Client: My target is large ribosomal subunit protein uL18 from Mesomycoplasma hyopneumoniae: MQKSRNYYRKAKHVRILKKLKSNREDKQKYRIGIYKSLRNFYAYIFDPWKNKVITSVSTLDKSNGYKGNIVSASSLAPDLYKKMKKLNLENESYIFDRGGYLFHGRVKAFANALRDQGVKF

The starting design is a 77-residue minibinder: SEERERLFREILKEFEPLLKMNRIAARELKRNYGIEIESPFYTEEEFRELFKINKPDASEEIMEEVIEVLKEEGLIQ

Folding the sequences together gives this model.
């Protein structure tokens, strides 16, 4: 049996999050999730009551392009905020879920830009 | 007709990533947090609601064409 370093990182992450979530408040919040592909950056809102992603933005949505860089990732923040407003969710308190990604580069740029829009997390 | 085809493709480009993201998110939540997602897909009825919220000005004919493609791709049921 071979388990990758990514597997062990995620397993450790799960144990840490279970400890932090002993408080039930996190189960009553929408989640802002991210996903990074080879050439693109995605962000989504997960509704824990419907168990569904209810909206998302990606660098695929940008005119003329793909972009996997920090500028393109941070530019998604106003786009997601616009969709939050359309859903009447702009004033919710969110969990920003970086999953197994480090809080660096594109993830950090997106999160900071989203807070600049006024999003709480 | 060419305008309709362009609109149809733009709408499809918007929803395909979201629907693929739904399944990815469900797997990541289970793997990372032990959160079980019972139905990590949209049914046709659920998608119709999602479509109307996101594209209120699009015709019902375009919505039906989008649904047909998404069902064929296995992204909704």
């Amino acid at each position: 049996m071979q388990k990758s370093r990514n597997y062990y990182r995620k397993a450790k992450h799960v144990r840490i999050l279970k400890k932090l979530k002993s408080n039930r408040e996190d189960k009553q919040k929408y989640r802002i999730g991210i996903y990074k592909s080879l050439r693109n950056f995605y962000a989504y809102i997960f509704d824990p009551w419907k168990n569904k992603v209810i909206t998302s933005v990606s660098t695929l949505d940008k005119s003329n392009g793909y972009k996997g860089n920090i500028v393109s990732a941070s530019s998604l923040a106003p786009d997601l905020y616009k969709k939050m407003k359309k859903l009447n969710l702009e004033n919710e308190s969110y969990i920003f879920d970086r999953g197994g990604y480090l809080f660096h580069g594109r993830v950090k740029a997106f999160a900071n830009a989203l807070r600049d829009q006024g999003v709480k997390f | 007709s060419e305008e309709r085809e362009r609109l149809f493709r733009e709408i499809l480009k918007e929803f395909e990533p979201l629907l693929k993201m739904n399944r990815i998110a469900a797997r990541e939540l289970k793997r990372n947090y032990g959160i079980e997602i019972e139905s990590p897909f949209y049914t046709e009825e659920e998608f119709r609601e999602l479509f109307k919220i996101n594209k209120p000005d699009a015709s019902e004919e375009i919505m039906e064409e989008v649904i047909e493609v998404l069902k064929e791709e296995g992204l909704i049921q």

How does it sit?

Consultant: Every structure and binding outcome here is predicted, not measured. The binder's first helix lies across the target's strands. Binder L18 rests on target T55, M21 meets the target tyrosines Y35, Y42 and Y44, and L29 reaches target R31 and F46. Binder N22 and the binder's own Y42, in a loop, both hydrogen-bond to the backbone of target V53. Salt bridges join binder E14 to target K83 and binder E46 to target K52.

Client: Binder N22, in the first helix, lies against target K52 and V53 as it makes that backbone bond. What does N22W do?

Consultant: The variant is less likely to bind, by the model, so N22 stays. The binder cannot be placed with confidence, leaving no new contacts to read. Tryptophan is probably too bulky to reproduce the small amide's bond.

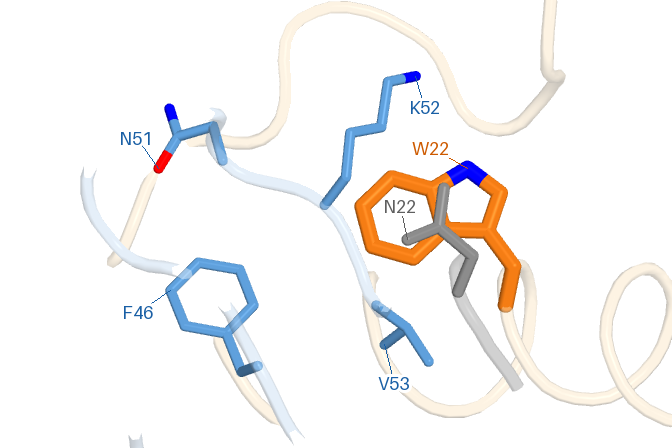
N22W near target F46, N51, K52 and V53, with the old side chain gray, the new one orange and target residues blue. Dashes in these pictures mark polar contacts in a single prediction; the description keeps to bonds found in a majority of the models.

Client: Binder F41, in the loop, only grazes target K52. How about F41L?

Consultant: It comes out ahead in the prediction and becomes the running best. Leucine also just brushes K52, but binder L18 gains contact with target I54. The smaller side chain may let the binder settle differently, though its own contacts don't explain the gain.

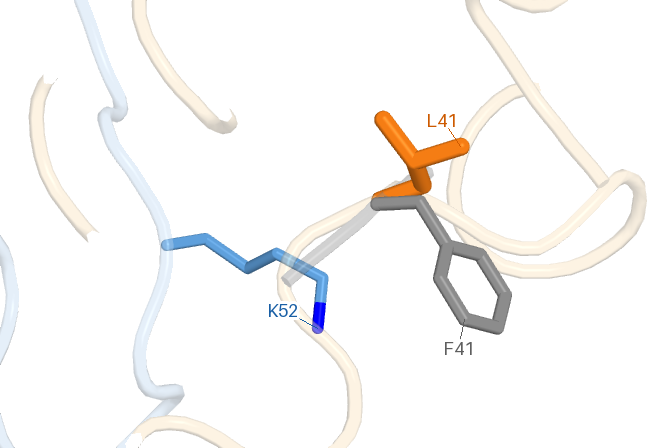
F41L beside target K52.

Client: In the first helix, binder L29 leans on target F46. What happens with L29Y?

Consultant: The swap is predicted to be tolerated, without benefit, so L29 remains. Tyrosine still meets F46, while binder I37 loses its contact with that ring. Either side chain seems able to cover this spot.

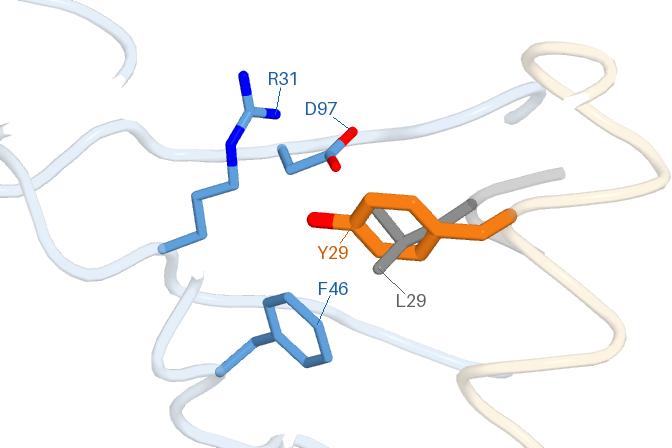
L29Y with target R31, F46 and D97.

Client: Binder Y33 touches and hydrogen-bonds to target D97, and binder N54, in the second helix, bonds to target K86. What about Y33E with N54Q?

Consultant: The modelled interaction is about as strong as before, and neither swap is kept. E33 makes a salt bridge with target R31 and a backbone bond to target N23, but sits near the target's acidic D26 and D97. Q54 bonds to the backbone of target I54 and touches L87. Attraction and repulsion may cancel, although the two swaps can't be judged separately.

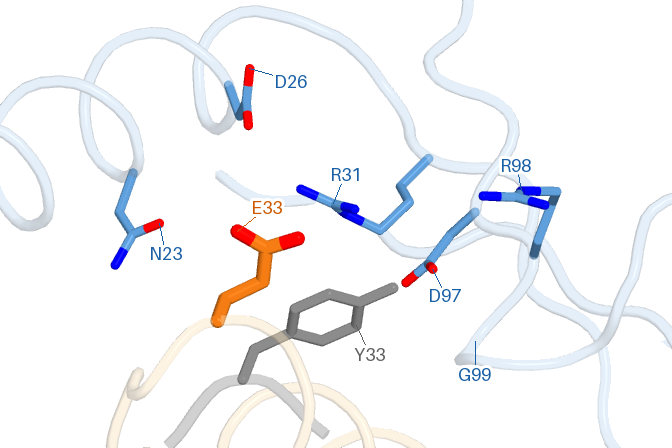
Y33E among target N23, D26, R31, D97, R98 and G99.

Client: Binder L18 now sits against target I54 and T55. How does L18Y fare?

Consultant: The predicted effect is strongly negative, and leucine stays. No reliable arrangement of the complex emerges. My inference is that the helix lies too close to the strand here to admit a long aromatic side chain.

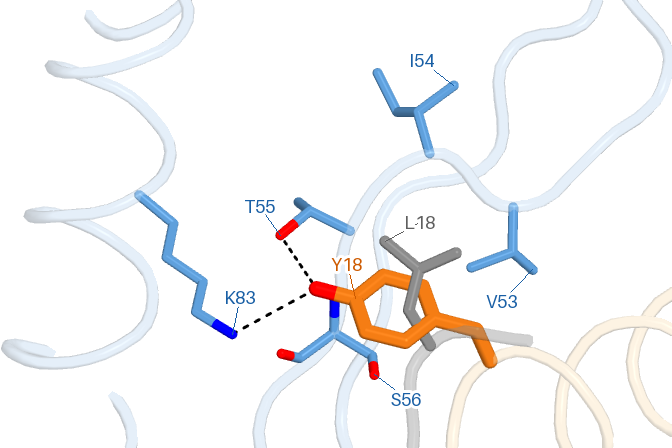
L18Y near target V53, I54, T55, S56 and K83.

Client: Binder K30, on the first helix, has no lasting contact with the target. And K30N?

Consultant: It comes out level in the prediction and isn't carried forward. Asparagine finds no steady partner either, which probably explains the indifference. Binder Y33 picks up a bond to the backbone of target G99, to no evident benefit.

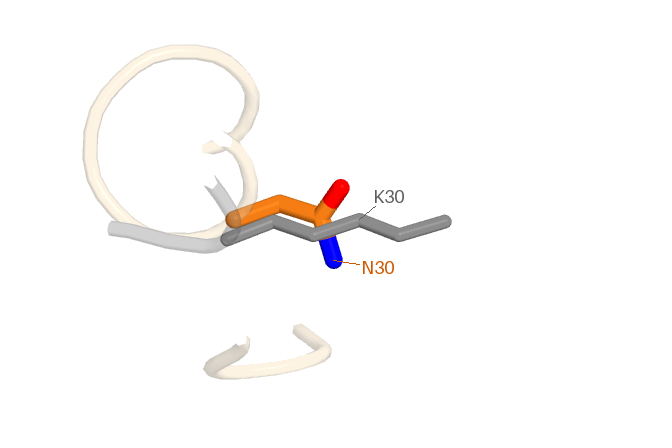
K30N, with no target residue close enough to be drawn.

Client: Also on that helix, binder I24 touches target Y35, and binder N32 touches target G99. What do I24W and N32Q do together?

Consultant: The modelled interaction gets stronger, and both swaps enter the running best. The binder shifts, with W24 lying against target Y35 and Y44 and hydrogen-bonding to the backbone of I34. Q32 bonds to target D97, while binder P17 and K20 reach target Y42 and Y35, respectively. Tryptophan plausibly suits this patch by offering both a broad ring and an NH donor, but this variant alone can't divide the credit.

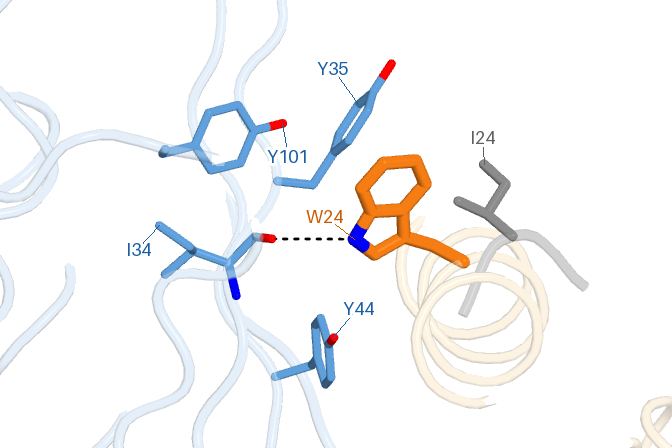
I24W with target I34, Y35, Y44 and Y101, the old binder laid onto the new pose.

Client: Suppose binder W24, with its tyrosine contacts and backbone bond, is then changed by W24M?

Consultant: That variant is far less likely to bind, by the model, so W24 is retained. The binder shifts again, and methionine keeps only target Y35, losing Y44 and the bond to I34. This single swap suggests that a flexible hydrophobic chain can't replace the ring and its donor.

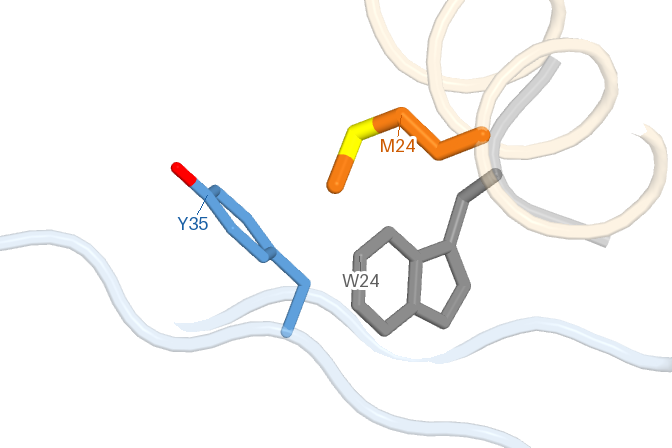
W24M beside target Y35, the old binder laid onto the new pose.

Client: Binder M21 nestles among target Y35, Y42, Y44 and S56, and binder Q32 bonds to target D97. What of M21F plus Q32R?

Consultant: The pair is predicted to be severely damaging, and both are dropped. There is no trustworthy placement to inspect. Rigid phenylalanine may not fit where methionine bends between the tyrosines, but the arginine could also be responsible.

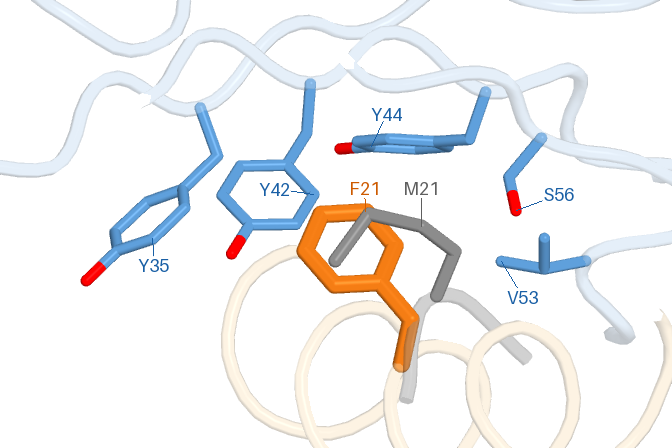
M21F among target Y35, Y42, Y44, V53 and S56.

Client: Binder Y33 now touches target R24 and bonds to target R31, while binder S39, in the loop, makes a backbone bond to target K52. How do Y33T and S39W turn out?

Consultant: They come out far behind in the prediction, leaving the running best unchanged. T33 has no stable contact, whereas W39 keeps the backbone bond. Binder P17 and K20 also lose their tyrosine contacts. Threonine's short reach or tryptophan's bulk in the loop could be the cause, and neither is isolated.

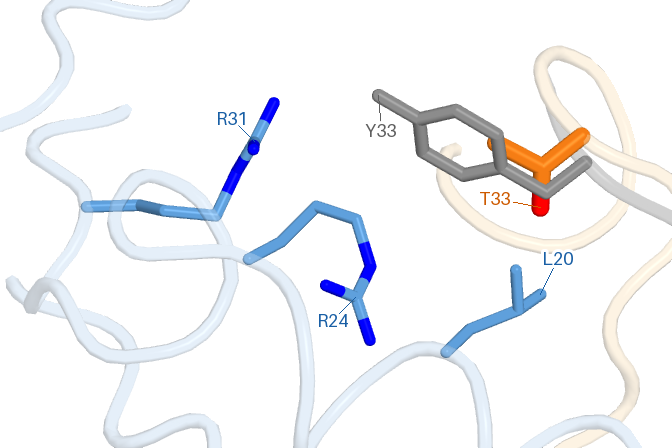
Y33T with target L20, R24 and R31.

Client: Binder E36, in the loop, has no steady partner, and binder E46, in the second helix, forms the salt bridge with target K52. What follows from E36Y with E46F?

Consultant: The modelled interaction gets weaker, so both glutamates stay. Y36 touches and hydrogen-bonds to target H13, and F46 lies against target K50 and K52. The salt bridge is gone, which may outweigh the added contacts, though either swap could be at fault.

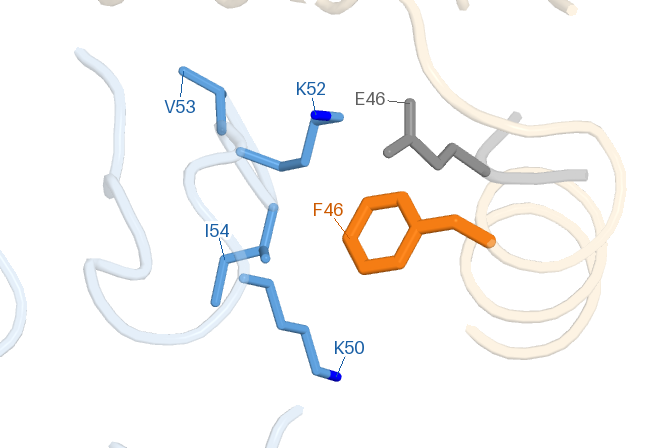
E46F near target K50, K52, V53 and I54.

Client: In the running best, binder L18 contacts target V53 and T55. What does L18I change?

Consultant: The predicted effect is neutral, and L18 is kept. Isoleucine holds only T55, and binder Q32 and Y33 lose their hydrogen bonds at no apparent cost. Taken with L18Y, this suggests that the site accepts a medium aliphatic side chain much more readily than tyrosine's ring.

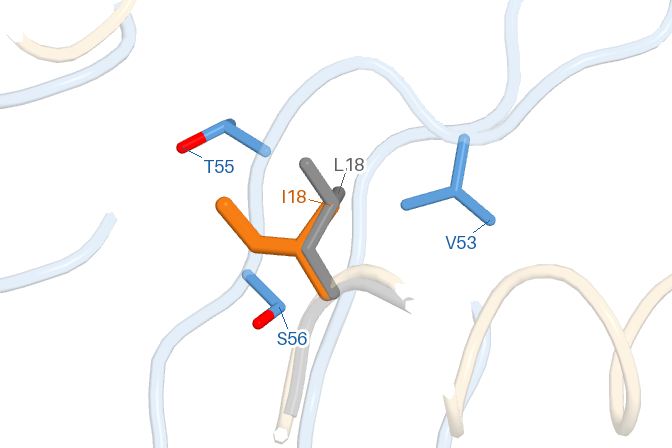
L18I with target V53, T55 and S56, the old binder laid onto the new pose.

Client: Binder I35, in the loop, makes no consistent contact. What about I35E?

Consultant: It is about as likely to bind, by the model, and isn't adopted. Glutamate does form a salt bridge with target K27. Such a pair may add little if water already satisfies both charges.

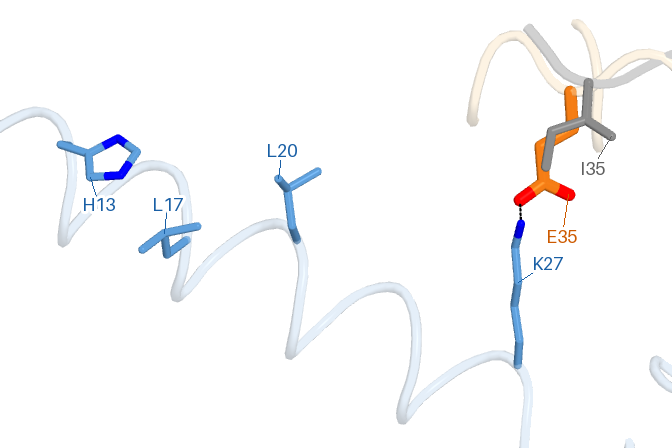
I35E near target H13, L17, L20 and K27.

Client: Binder P17, in the first helix, rests on target Y42 and L60. And P17T?

Consultant: The predicted effect is positive, making this the running best. Threonine keeps the contact with target Y42. Binder K13 now reaches target L60, E14 regains its salt bridge with target K83, and L18 again meets target I54, though some other contacts go. Removing proline may relax the helix and help it seat along the strands.

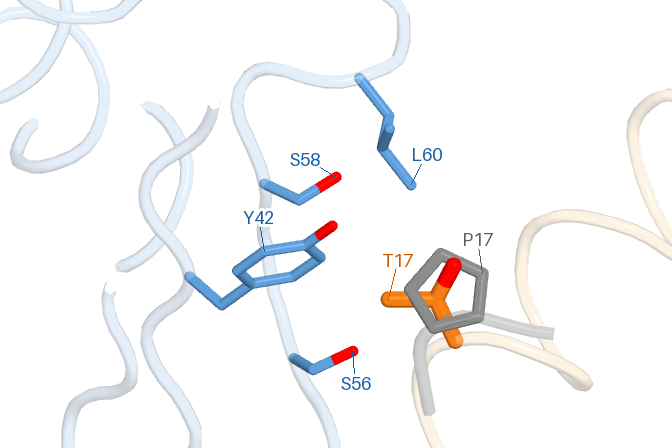
P17T with target Y42, S56, S58 and L60.

Client: Which design is best overall?

Consultant: The one carrying P17T, I24W, N32Q and F41L. It comes out far ahead of the start in the prediction, with a confidently modelled interface: SEERERLFREILKEFETLLKMNRWAARELKRQYGIEIESPLYTEEEFRELFKINKPDASEEIMEEVIEVLKEEGLIQ

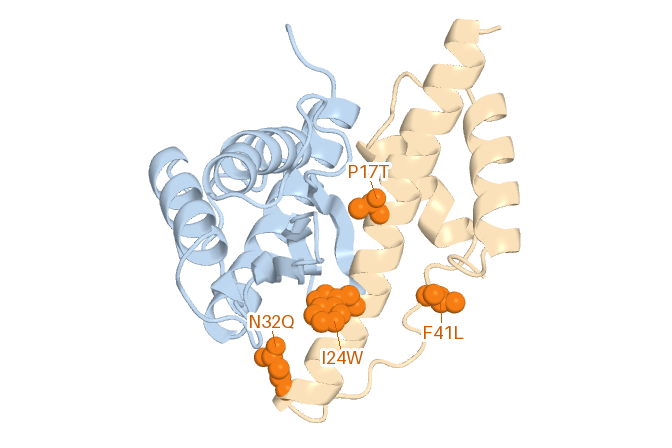
The whole final complex, with the target pale blue, the binder pale orange and side chains that differ from the start as orange spheres.

Client: So what does this target want from a binder?

Consultant: The predictions favor a helix laid across its strands, with tryptophan at binder position 24 to cover target Y35 and Y44 and bond to the backbone of I34. They favor leucine or isoleucine at 18, asparagine at 22 for the backbone of target V53, and threonine over proline at 17. Leucine beats phenylalanine at 41, apparently indirectly.

Flexible M21 among the target's tyrosines and acidic E46 beside target K52 look worth keeping, though that evidence comes from paired swaps. Binder positions 29, 30 and 35 accept the swaps tried without gain, so an extra contact need not improve predicted binding.

The predictions argue against tyrosine at 18, tryptophan at 22 and methionine at 24, and against the pairs M21F with Q32R, Y33T with S39W, and E36Y with E46F.